Shaping a nanobody against a Ktedonobacter phosphopantetheine-binding protein

The target, a phosphopantetheine-binding protein from Ktedonobacter: MAKDSGQATVSSRVYEILRPYAEGIALTPETHLSDDLNIDSIELVEVGVALEKEFSNKRFTITGLKSCPTVQDLVKLVEQTVAAEQVQSV

The starting binder, a 118-residue nanobody: QVQLVESGGGLVRPGGSLRLSCAASGSISSMSGVGWYRQAPGKQRELVARIFRNGRTRYADSVKGRFTISRDNAKNAVYLQMNSLKPEDTAVYYCNALRRGPRLINYWGQGTQVTVSS

Predicted starting complex, target first:
């Protein structure tokens, strides 16, 4: 946190993954993925794939992603998933 | 891969109505959204209306309640019903088809002129 490059934080990386879907709408923690960005199920799968590519060795199921109505909810899900990184299974 | 052709533009008095049509060659049903942009002289192109693959719509604040976008997938066409037209609506209107994602793809029509004048 003391030396934030803007590309290192989980939050900033999630925002960059969502930006192609925002169509110039400002992304805020309160922005709704479905209601504000109109992300449908096909696009949500694409977001999941992008998250798995960005955060190696982590899985993001469609069910888990659907439980995240806002950008902040998605960031929290990703942060929690990444925080469990030290308990990686073999 | 997708070609878009607009029609229905013209000259109309304030308070009048026009219906724009956009015929597509190639499937628009798989696109994230289809819609209309407009560009007035000396201004940036701006989103007017979009209908998304799931049927949800988005409108610019300046046209809400006056304009209605619709889609006919069987005819591969998009429509913009414009009511209560104002001089400020004068612009070239462009049909657009959008695929969102890691590789953003936009297809554009050539535009149709709408002029709202006394």
């Amino acid at each position: 946190m003391a030396k934030d490059s803007g590309q290192a934080t989980v939050s900033s990386r999630v925002y960059e993954i969502l930006r192609p879907y925002a169509e110039g709408i400002a992304l805020t923690p309160e922005t709704h993925l479905s209601d504000d960005l109109n992300i449908d199920s096909i696009e949500l799968v694409e977001v999941g794939v992008a998250l798995e590519k960005e955060f190696s060795n982590k899985r993001f199921t469609i069910t888990g992603l659907k439980s995240c109505p806002t950008v902040q909810d998605l960031v929290k899900l990703v942060e929690q998933t990444v925080a469990a990184e030290q308990v990686q299974s073999v | 891969q997708v070609q878009l052709v607009e029609s229905g533009g013209g000259l109309v008095r304030p308070g009048g109505s026009l219906r724009l049509s956009c015929a597509a060659s190639g499937s628009i049903s798989s696109m994230s959204g289809v819609g209309w942009y407009r560009q007035a002289p000396g201004k940036q192109r701006e989103l007017v209306a979009r209908i998304f693959r799931n049927g949800r719509t988005r409108y610019a604040d300046s046209v809400k309640g006056r304009f209605t976008i619709s889609r006919d997938n069987a005819k591969n066409a998009v429509y913009l019903q414009m009511n209560s037209l104002k001089p400020e609506d004068t612009a070239v209107y462009y049909c657009n088809a959008l695929r969102r994602g890691p590789r953003l793809i936009n297809y554009w029509g050539q535009g149709t002129q709408v002029t709202v004048s006394s």

The site is a largely acidic patch of helices and loops, where target E23, D35, D36, D40, E43 and E46 lie alongside P20, Y21, L37, N38 and I42. All three of the nanobody's binding loops, CDR1 to CDR3, reach it. Numbering runs sequentially along each chain and follows no antibody scheme.

Every structure and every effect on binding here is computed, not measured. Each mutant is made from, and compared with, the current lead, meaning the best design so far.

In the binder's CDR3, R100 forms salt bridges with target E23 and E43 and hydrogen-bonds to the backbone of Y21, L37 and N38, while binder G101 grazes target P20, Y21 and E46. Which way does predicted affinity move with R100D/G101T? Sharply downward. The mutant cannot be placed reliably on the target, plausibly because aspartate brings negative charge to an acidic surface.

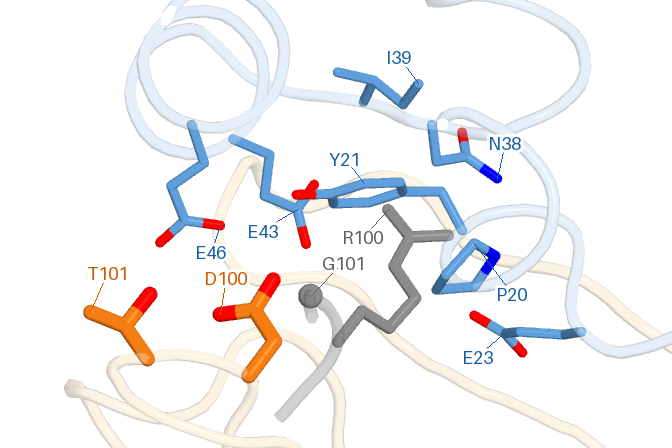
R100D/G101T overlaid on the earlier pose near target Y21, E23 and E43, with old side chains gray, new ones orange and target residues blue. Here and below, any dashes link polar atoms that lie close in one sampled model; the text goes by what most predictions agree on, which may be fewer bonds.

G101M alone puts a long side chain at that lightly touching glycine. In what direction, if any, does modelled binding change? Downward: it deteriorates. The pose becomes uncertain, which suggests that the loop needs glycine's small size or backbone freedom.

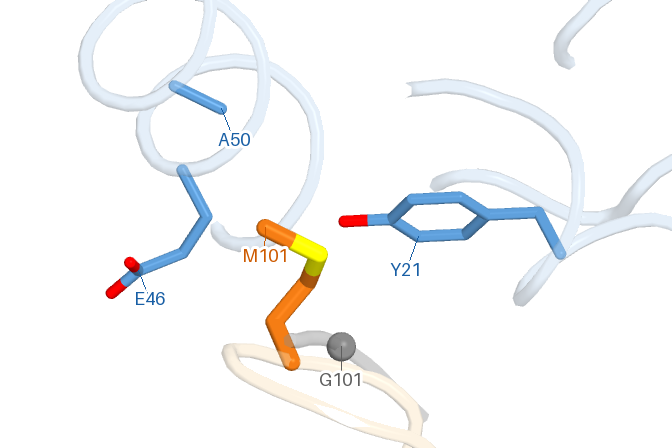
G101M beside target Y21, E46 and A50.

Binder S32 in CDR1 hydrogen-bonds to target E43, and F52 in CDR2 rests against target N38. Is S32N/F52W predicted to bind worse? Yes, far worse. No dependable pose emerges. Both replacements are larger, so crowding at either position could be responsible.

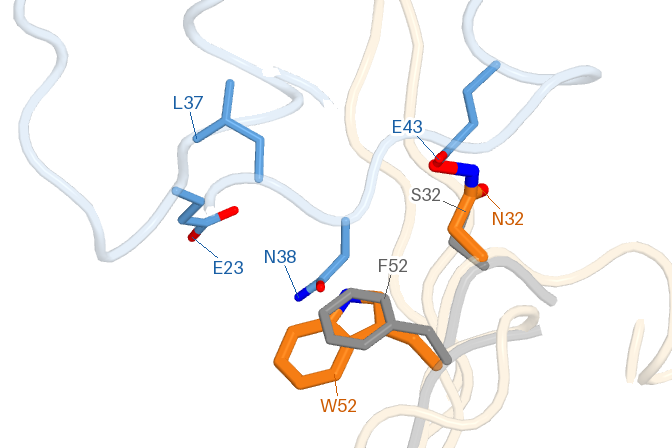
S32N/F52W with target E23, L37, N38 and E43.

R58Q/R100I replaces R100 along with CDR2's R58, which pairs with target E23 and hydrogen-bonds to the backbone of D36. True or false: this mutant is expected to outperform the current lead? False, it falls far short. Its placement is unresolved, perhaps because neither neutral replacement can form a salt bridge.

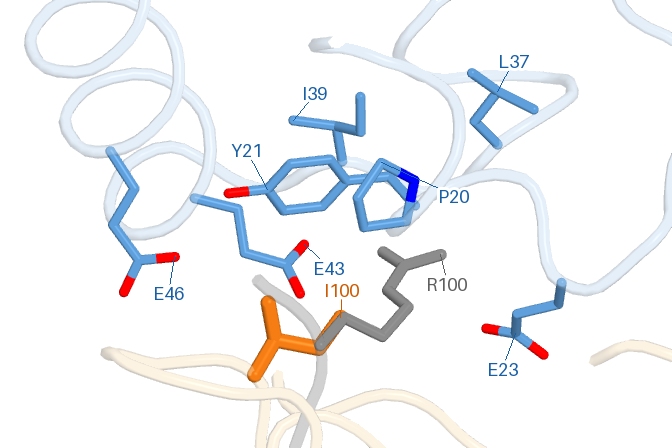
R100I overlaid on the earlier pose near target Y21, E23 and E43.

In CDR2, R56 hydrogen-bonds to target S34, pairs with D35 and leans on N38. With R56Y/R100K, which also alters the arginine bridging target E23 and E43, would the modelled binder hold on more firmly? No, much less firmly, and without a settled pose. Lysine keeps the charge but may not reproduce arginine's spread of hydrogen bonds, though the tyrosine could also be at fault.

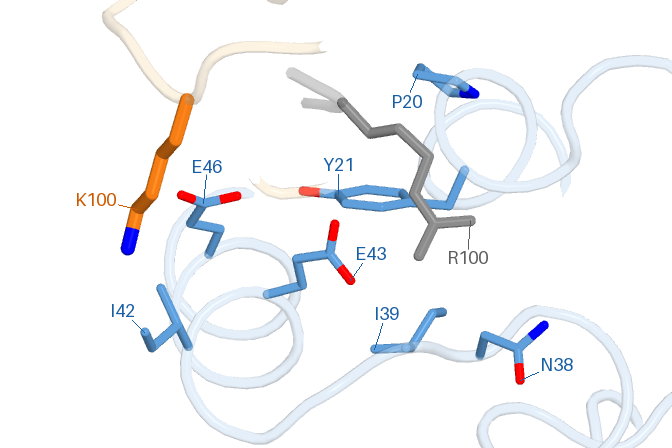
R100K overlaid on the earlier pose near target Y21, N38 and E43.

In CDR3, L98 lies against target E23 and L104 brushes target P20. Would ordering L98E/L104F give me a better binder? No, a much worse one is predicted. Its contacts cannot be read reliably, but repulsion between the new glutamate and target E23 is a reasonable suspect.

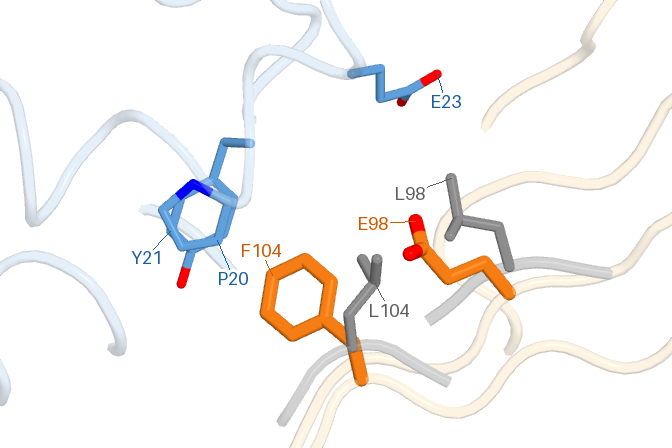
L98E/L104F overlaid on the earlier pose near target P20, Y21 and E23.

CDR2's R53 forms a salt bridge with target D40 and rests on I42. Where does computed affinity go with R53H/R100Y, which swaps both it and the arginine between target E23 and E43 for rings? Steeply downward. No trustworthy placement results, probably because tyrosine and a mostly neutral histidine cannot pair with acids as arginine does.

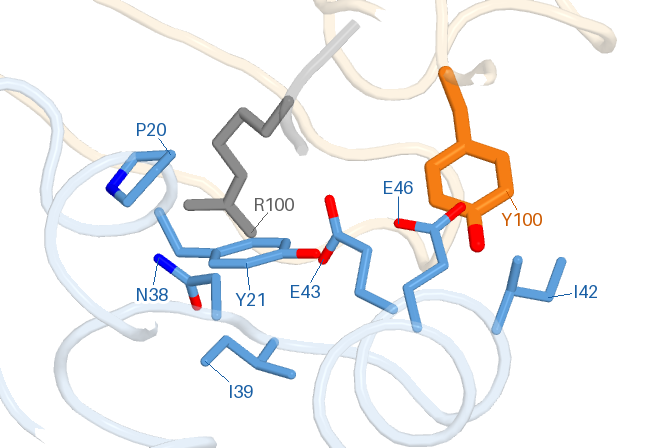
R100Y overlaid on the earlier pose near target Y21, N38 and E43.

L98P/G101S changes the leucine next to target E23 and the glycine near Y21. What is the direction of any predicted change in binding? Downward, by a wide margin. No clear binding arrangement appears. Adding proline and removing glycine both restrict a backbone, so CDR3 may lose the shape that presents R100.

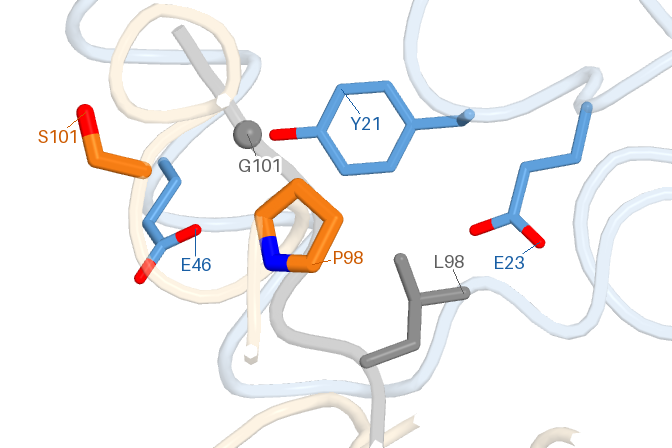
L98P/G101S beside target Y21, E23 and E46.

F52K/G101T replaces the ring lying on target N38, together with the same glycine. Is this mutant expected to bind worse? Yes, much worse. Its position on the target is unclear. Lysine offers no flat face to N38, though the loss of glycine may also matter.

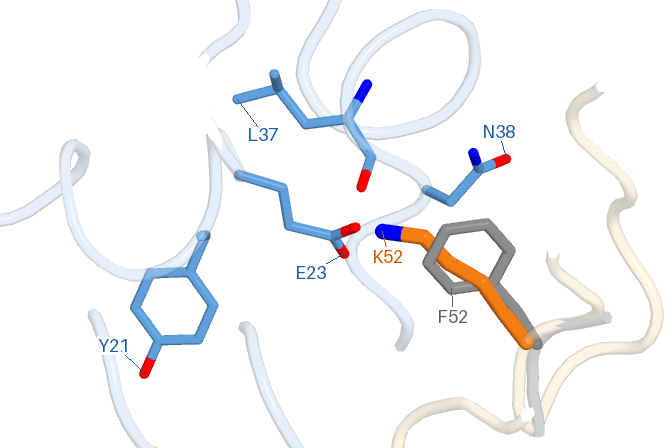
F52K overlaid on the earlier pose near target E23, L37 and N38.

F52L/G101S puts leucine at the contact with target N38 and serine near Y21. True or false: it would beat the current lead in predicted binding? False, it trails badly. These milder substitutions also leave the pose in doubt, hinting that the ring, the glycine or both are hard to replace.

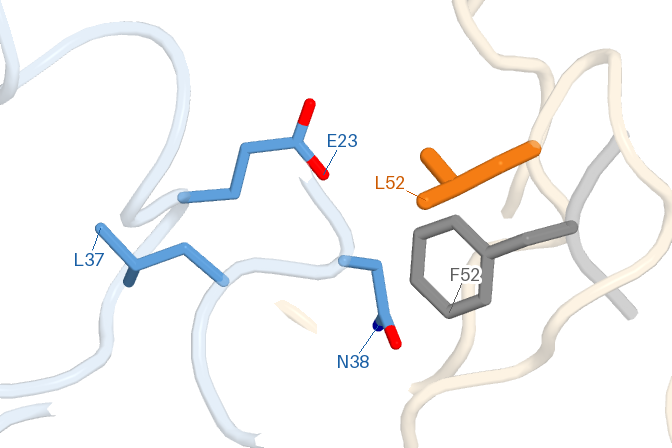
F52L beside target E23, L37 and N38.

CDR1's M31 has no lasting contact with the target, and CDR3's L104 only skims target P20. Would M31L/L104S make the modelled binder hold on more firmly? Yes, more firmly, and it becomes the current lead. Neither new residue touches the target consistently, so the contacts do not explain the gain, and neither substitution can be credited alone.

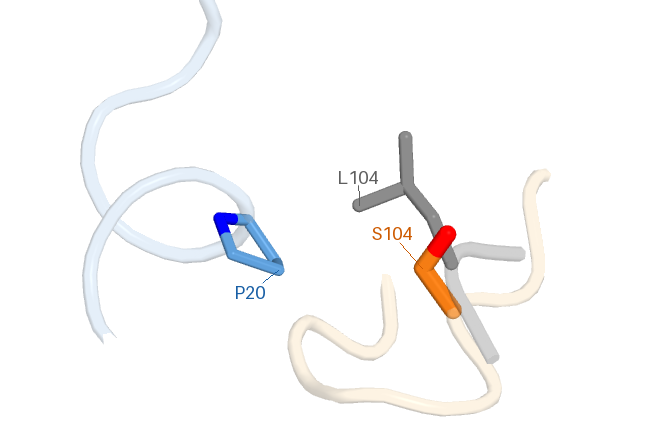
L104S near target P20.

R50 in CDR2 makes a salt bridge with target E23. Would ordering R50K give me a better binder than I have now? Yes, a better one is predicted, and it joins M31L/L104S in the current lead. K50 keeps the same salt bridge. The slimmer lysine may fit more easily around an acid shared with binder R58 and R100, although the contacts show no difference.

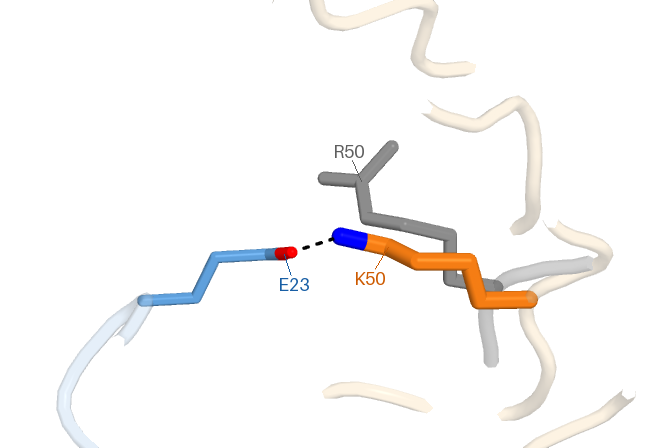
R50K with target E23.

Binder R53 engages target D40 and I42, while binder R56 reaches target S34, D35 and N38. In which direction does predicted affinity move with R53Y/R56K? Far downward. The mutant finds no convincing pose. Lysine preserves the charge at 56, making the loss of charge at 53 the likelier cause.

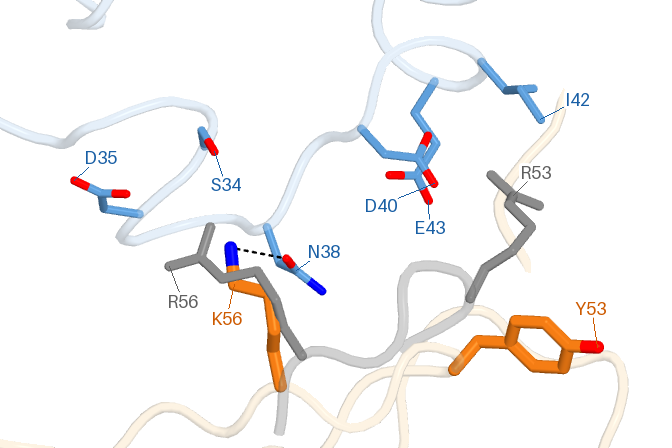
R53Y/R56K among target S34, D35, N38, D40 and I42.

R56V/L98S shortens the arginine touching target S34, D35 and N38 and the leucine against target E23. Which way, if any, does computed binding shift? Upward: it improves, and both substitutions enter the current lead. V56 keeps only the packing against target N38, S98 makes no regular contact, and binder R100 now also nestles against target E43. Smaller side chains may let the interface settle more closely, though either substitution could be responsible.

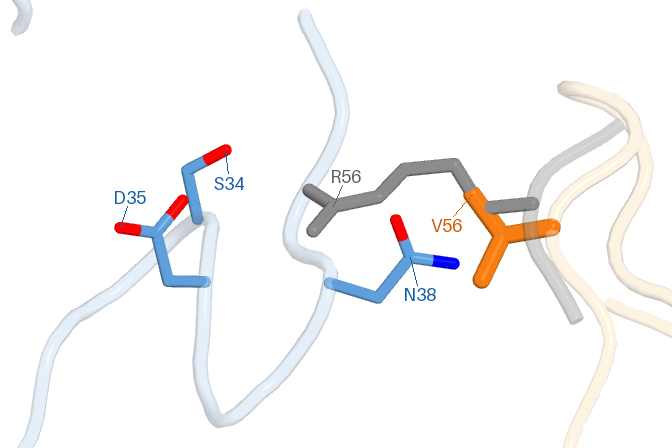
R56V beside target S34, D35 and N38.

Binder R53 now pairs with both target D40 and E43 while resting on I42. Is R53Y by itself predicted to bind worse? Yes, far worse. The tyrosine merely grazes D40, and binder R100 loses its packing against E43. This single substitution points to the salt bridges at 53 as an important support for the interface.

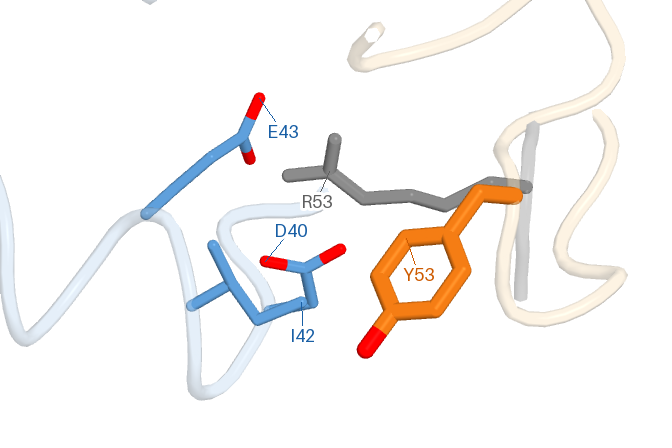
R53Y with target D40, I42 and E43.

In CDR3, G101 and P102 both lightly touch target P20 and Y21. True or false: G101H/P102I is expected to outdo the current lead? False, it does far worse. H101 brushes target P20, Y21 and E46, and I102 has no stable contact. Binder R99 gains a salt bridge with target E46, but target E43 loses its bridge to binder R53 and its packing with R100. A reshaped loop may be trading valuable contacts for a lesser one.

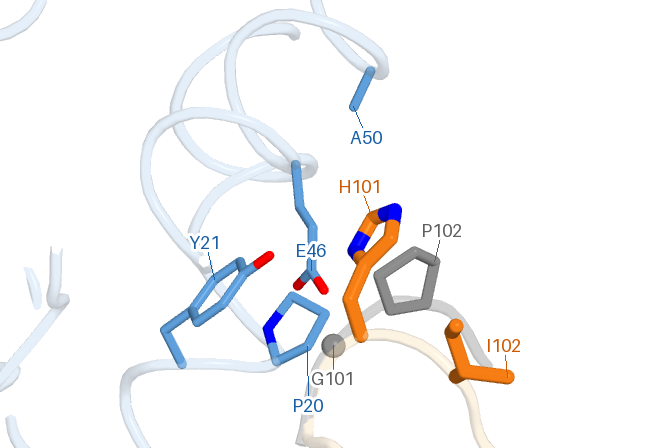
G101H/P102I near target P20, Y21 and E46.

R53K/G101W alters the arginine pairing with target D40 and E43 and the glycine beside P20 and Y21. Would it give a firmer predicted hold? No, a much looser one. The binding arrangement cannot be pinned down. Tryptophan may be too bulky for this spot, and lysine may be less able to span two acids.

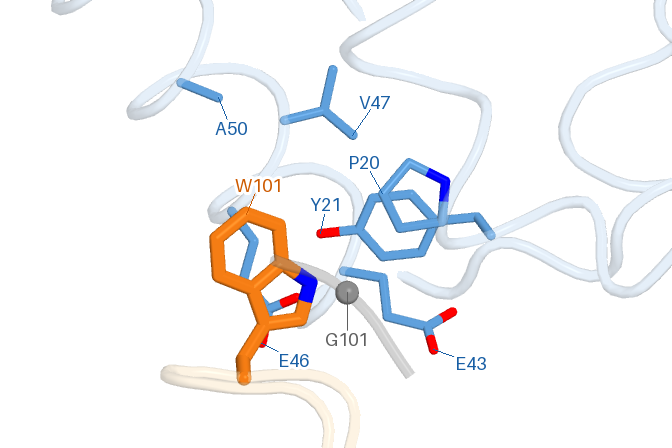
G101W overlaid on the earlier pose near target Y21, E46, V47 and A50.

Binder S32 hydrogen-bonds to target E43, and binder P102 skims target P20 and Y21. Would ordering S32R/P102T get me a better binder? No, the prediction is for a far worse one. The nanobody sits differently, with R32 taking up the contacts to target E43 and the Y21, L37 and N38 backbone that R100 makes in the current lead. The backbone of T102 hydrogen-bonds to target N38. The added arginine seems to compete for R100's place.

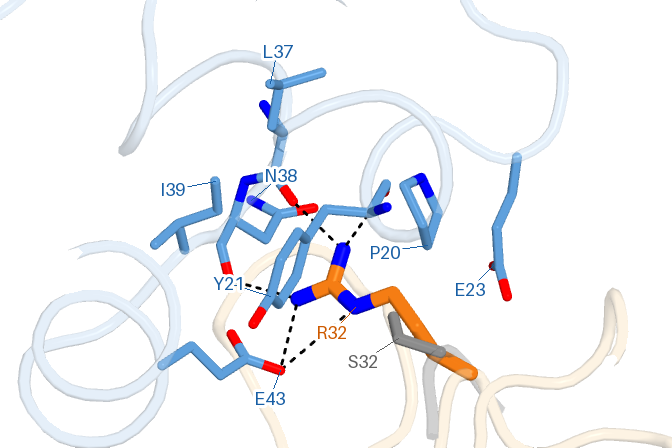
S32R near target Y21, L37, N38 and E43, with the old binder overlaid on the new pose.

Next to binder R53, with its bridges to target D40 and E43, binder N54 hydrogen-bonds to target N38. Where does modelled affinity go with R53H/N54R, which moves the arginine along by one position? Sharply downward. H53 makes no persistent contact, R54 only brushes target S34 and D40, and the packing of binder V56 on N38 and of R100 on E43 is lost. The position of the charge appears to matter as much as its presence.

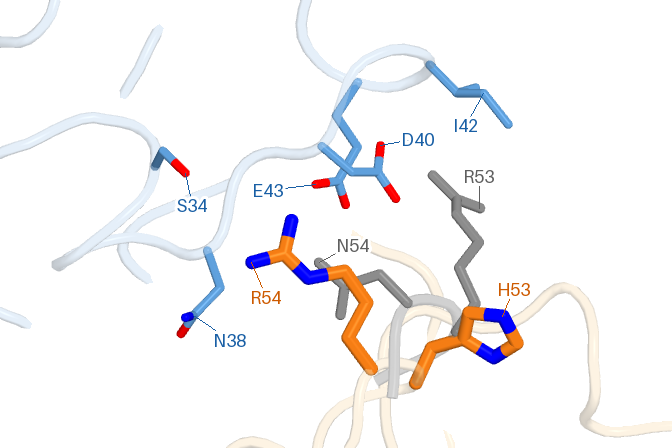
R53H/N54R among target S34, N38, D40 and E43.

The best design overall carries M31L/R50K/R56V/L98S/L104S. It is predicted to bind far better than the starting nanobody, and its interface is modelled with moderate confidence.

Its sequence: QVQLVESGGGLVRPGGSLRLSCAASGSISSLSGVGWYRQAPGKQRELVAKIFRNGVTRYADSVKGRFTISRDNAKNAVYLQMNSLKPEDTAVYYCNASRRGPRSINYWGQGTQVTVSS

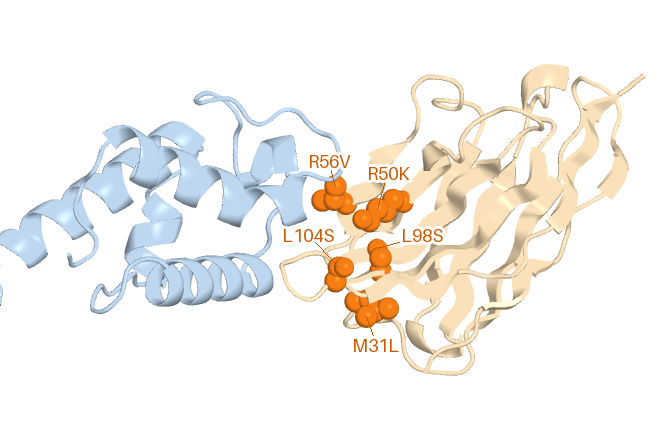
The final complex, with the target pale blue, the binder pale orange and the side chains that differ from the start as orange spheres.

What does this target want from a binder? The predictions favor precisely placed positive charges. Binder R100 joins target E23 and E43 to the backbone of Y21, L37 and N38, and every mutant lacking it fares far worse, although none changes it alone. Binder R53 spans target D40 and E43. Binder K50 and R58 both meet target E23, with lysine preferred to arginine at 50. Around these charges, binder F52, N54 and V56 surround target N38, and a small serine at 32 hydrogen-bonds to target E43.

The predictions also favor keeping G101 and P102, and they accept serine at 98 and 104 and leucine at 31, each gained as part of a pair. The salt bridge to target D35 appears dispensable. They disfavor replacing or moving the arginines at 53 and 100 and adding a side chain at 101. On the evidence of paired substitutions, they also argue against enlarging 32, replacing the phenylalanine at 52, and putting an acid or a proline at 98.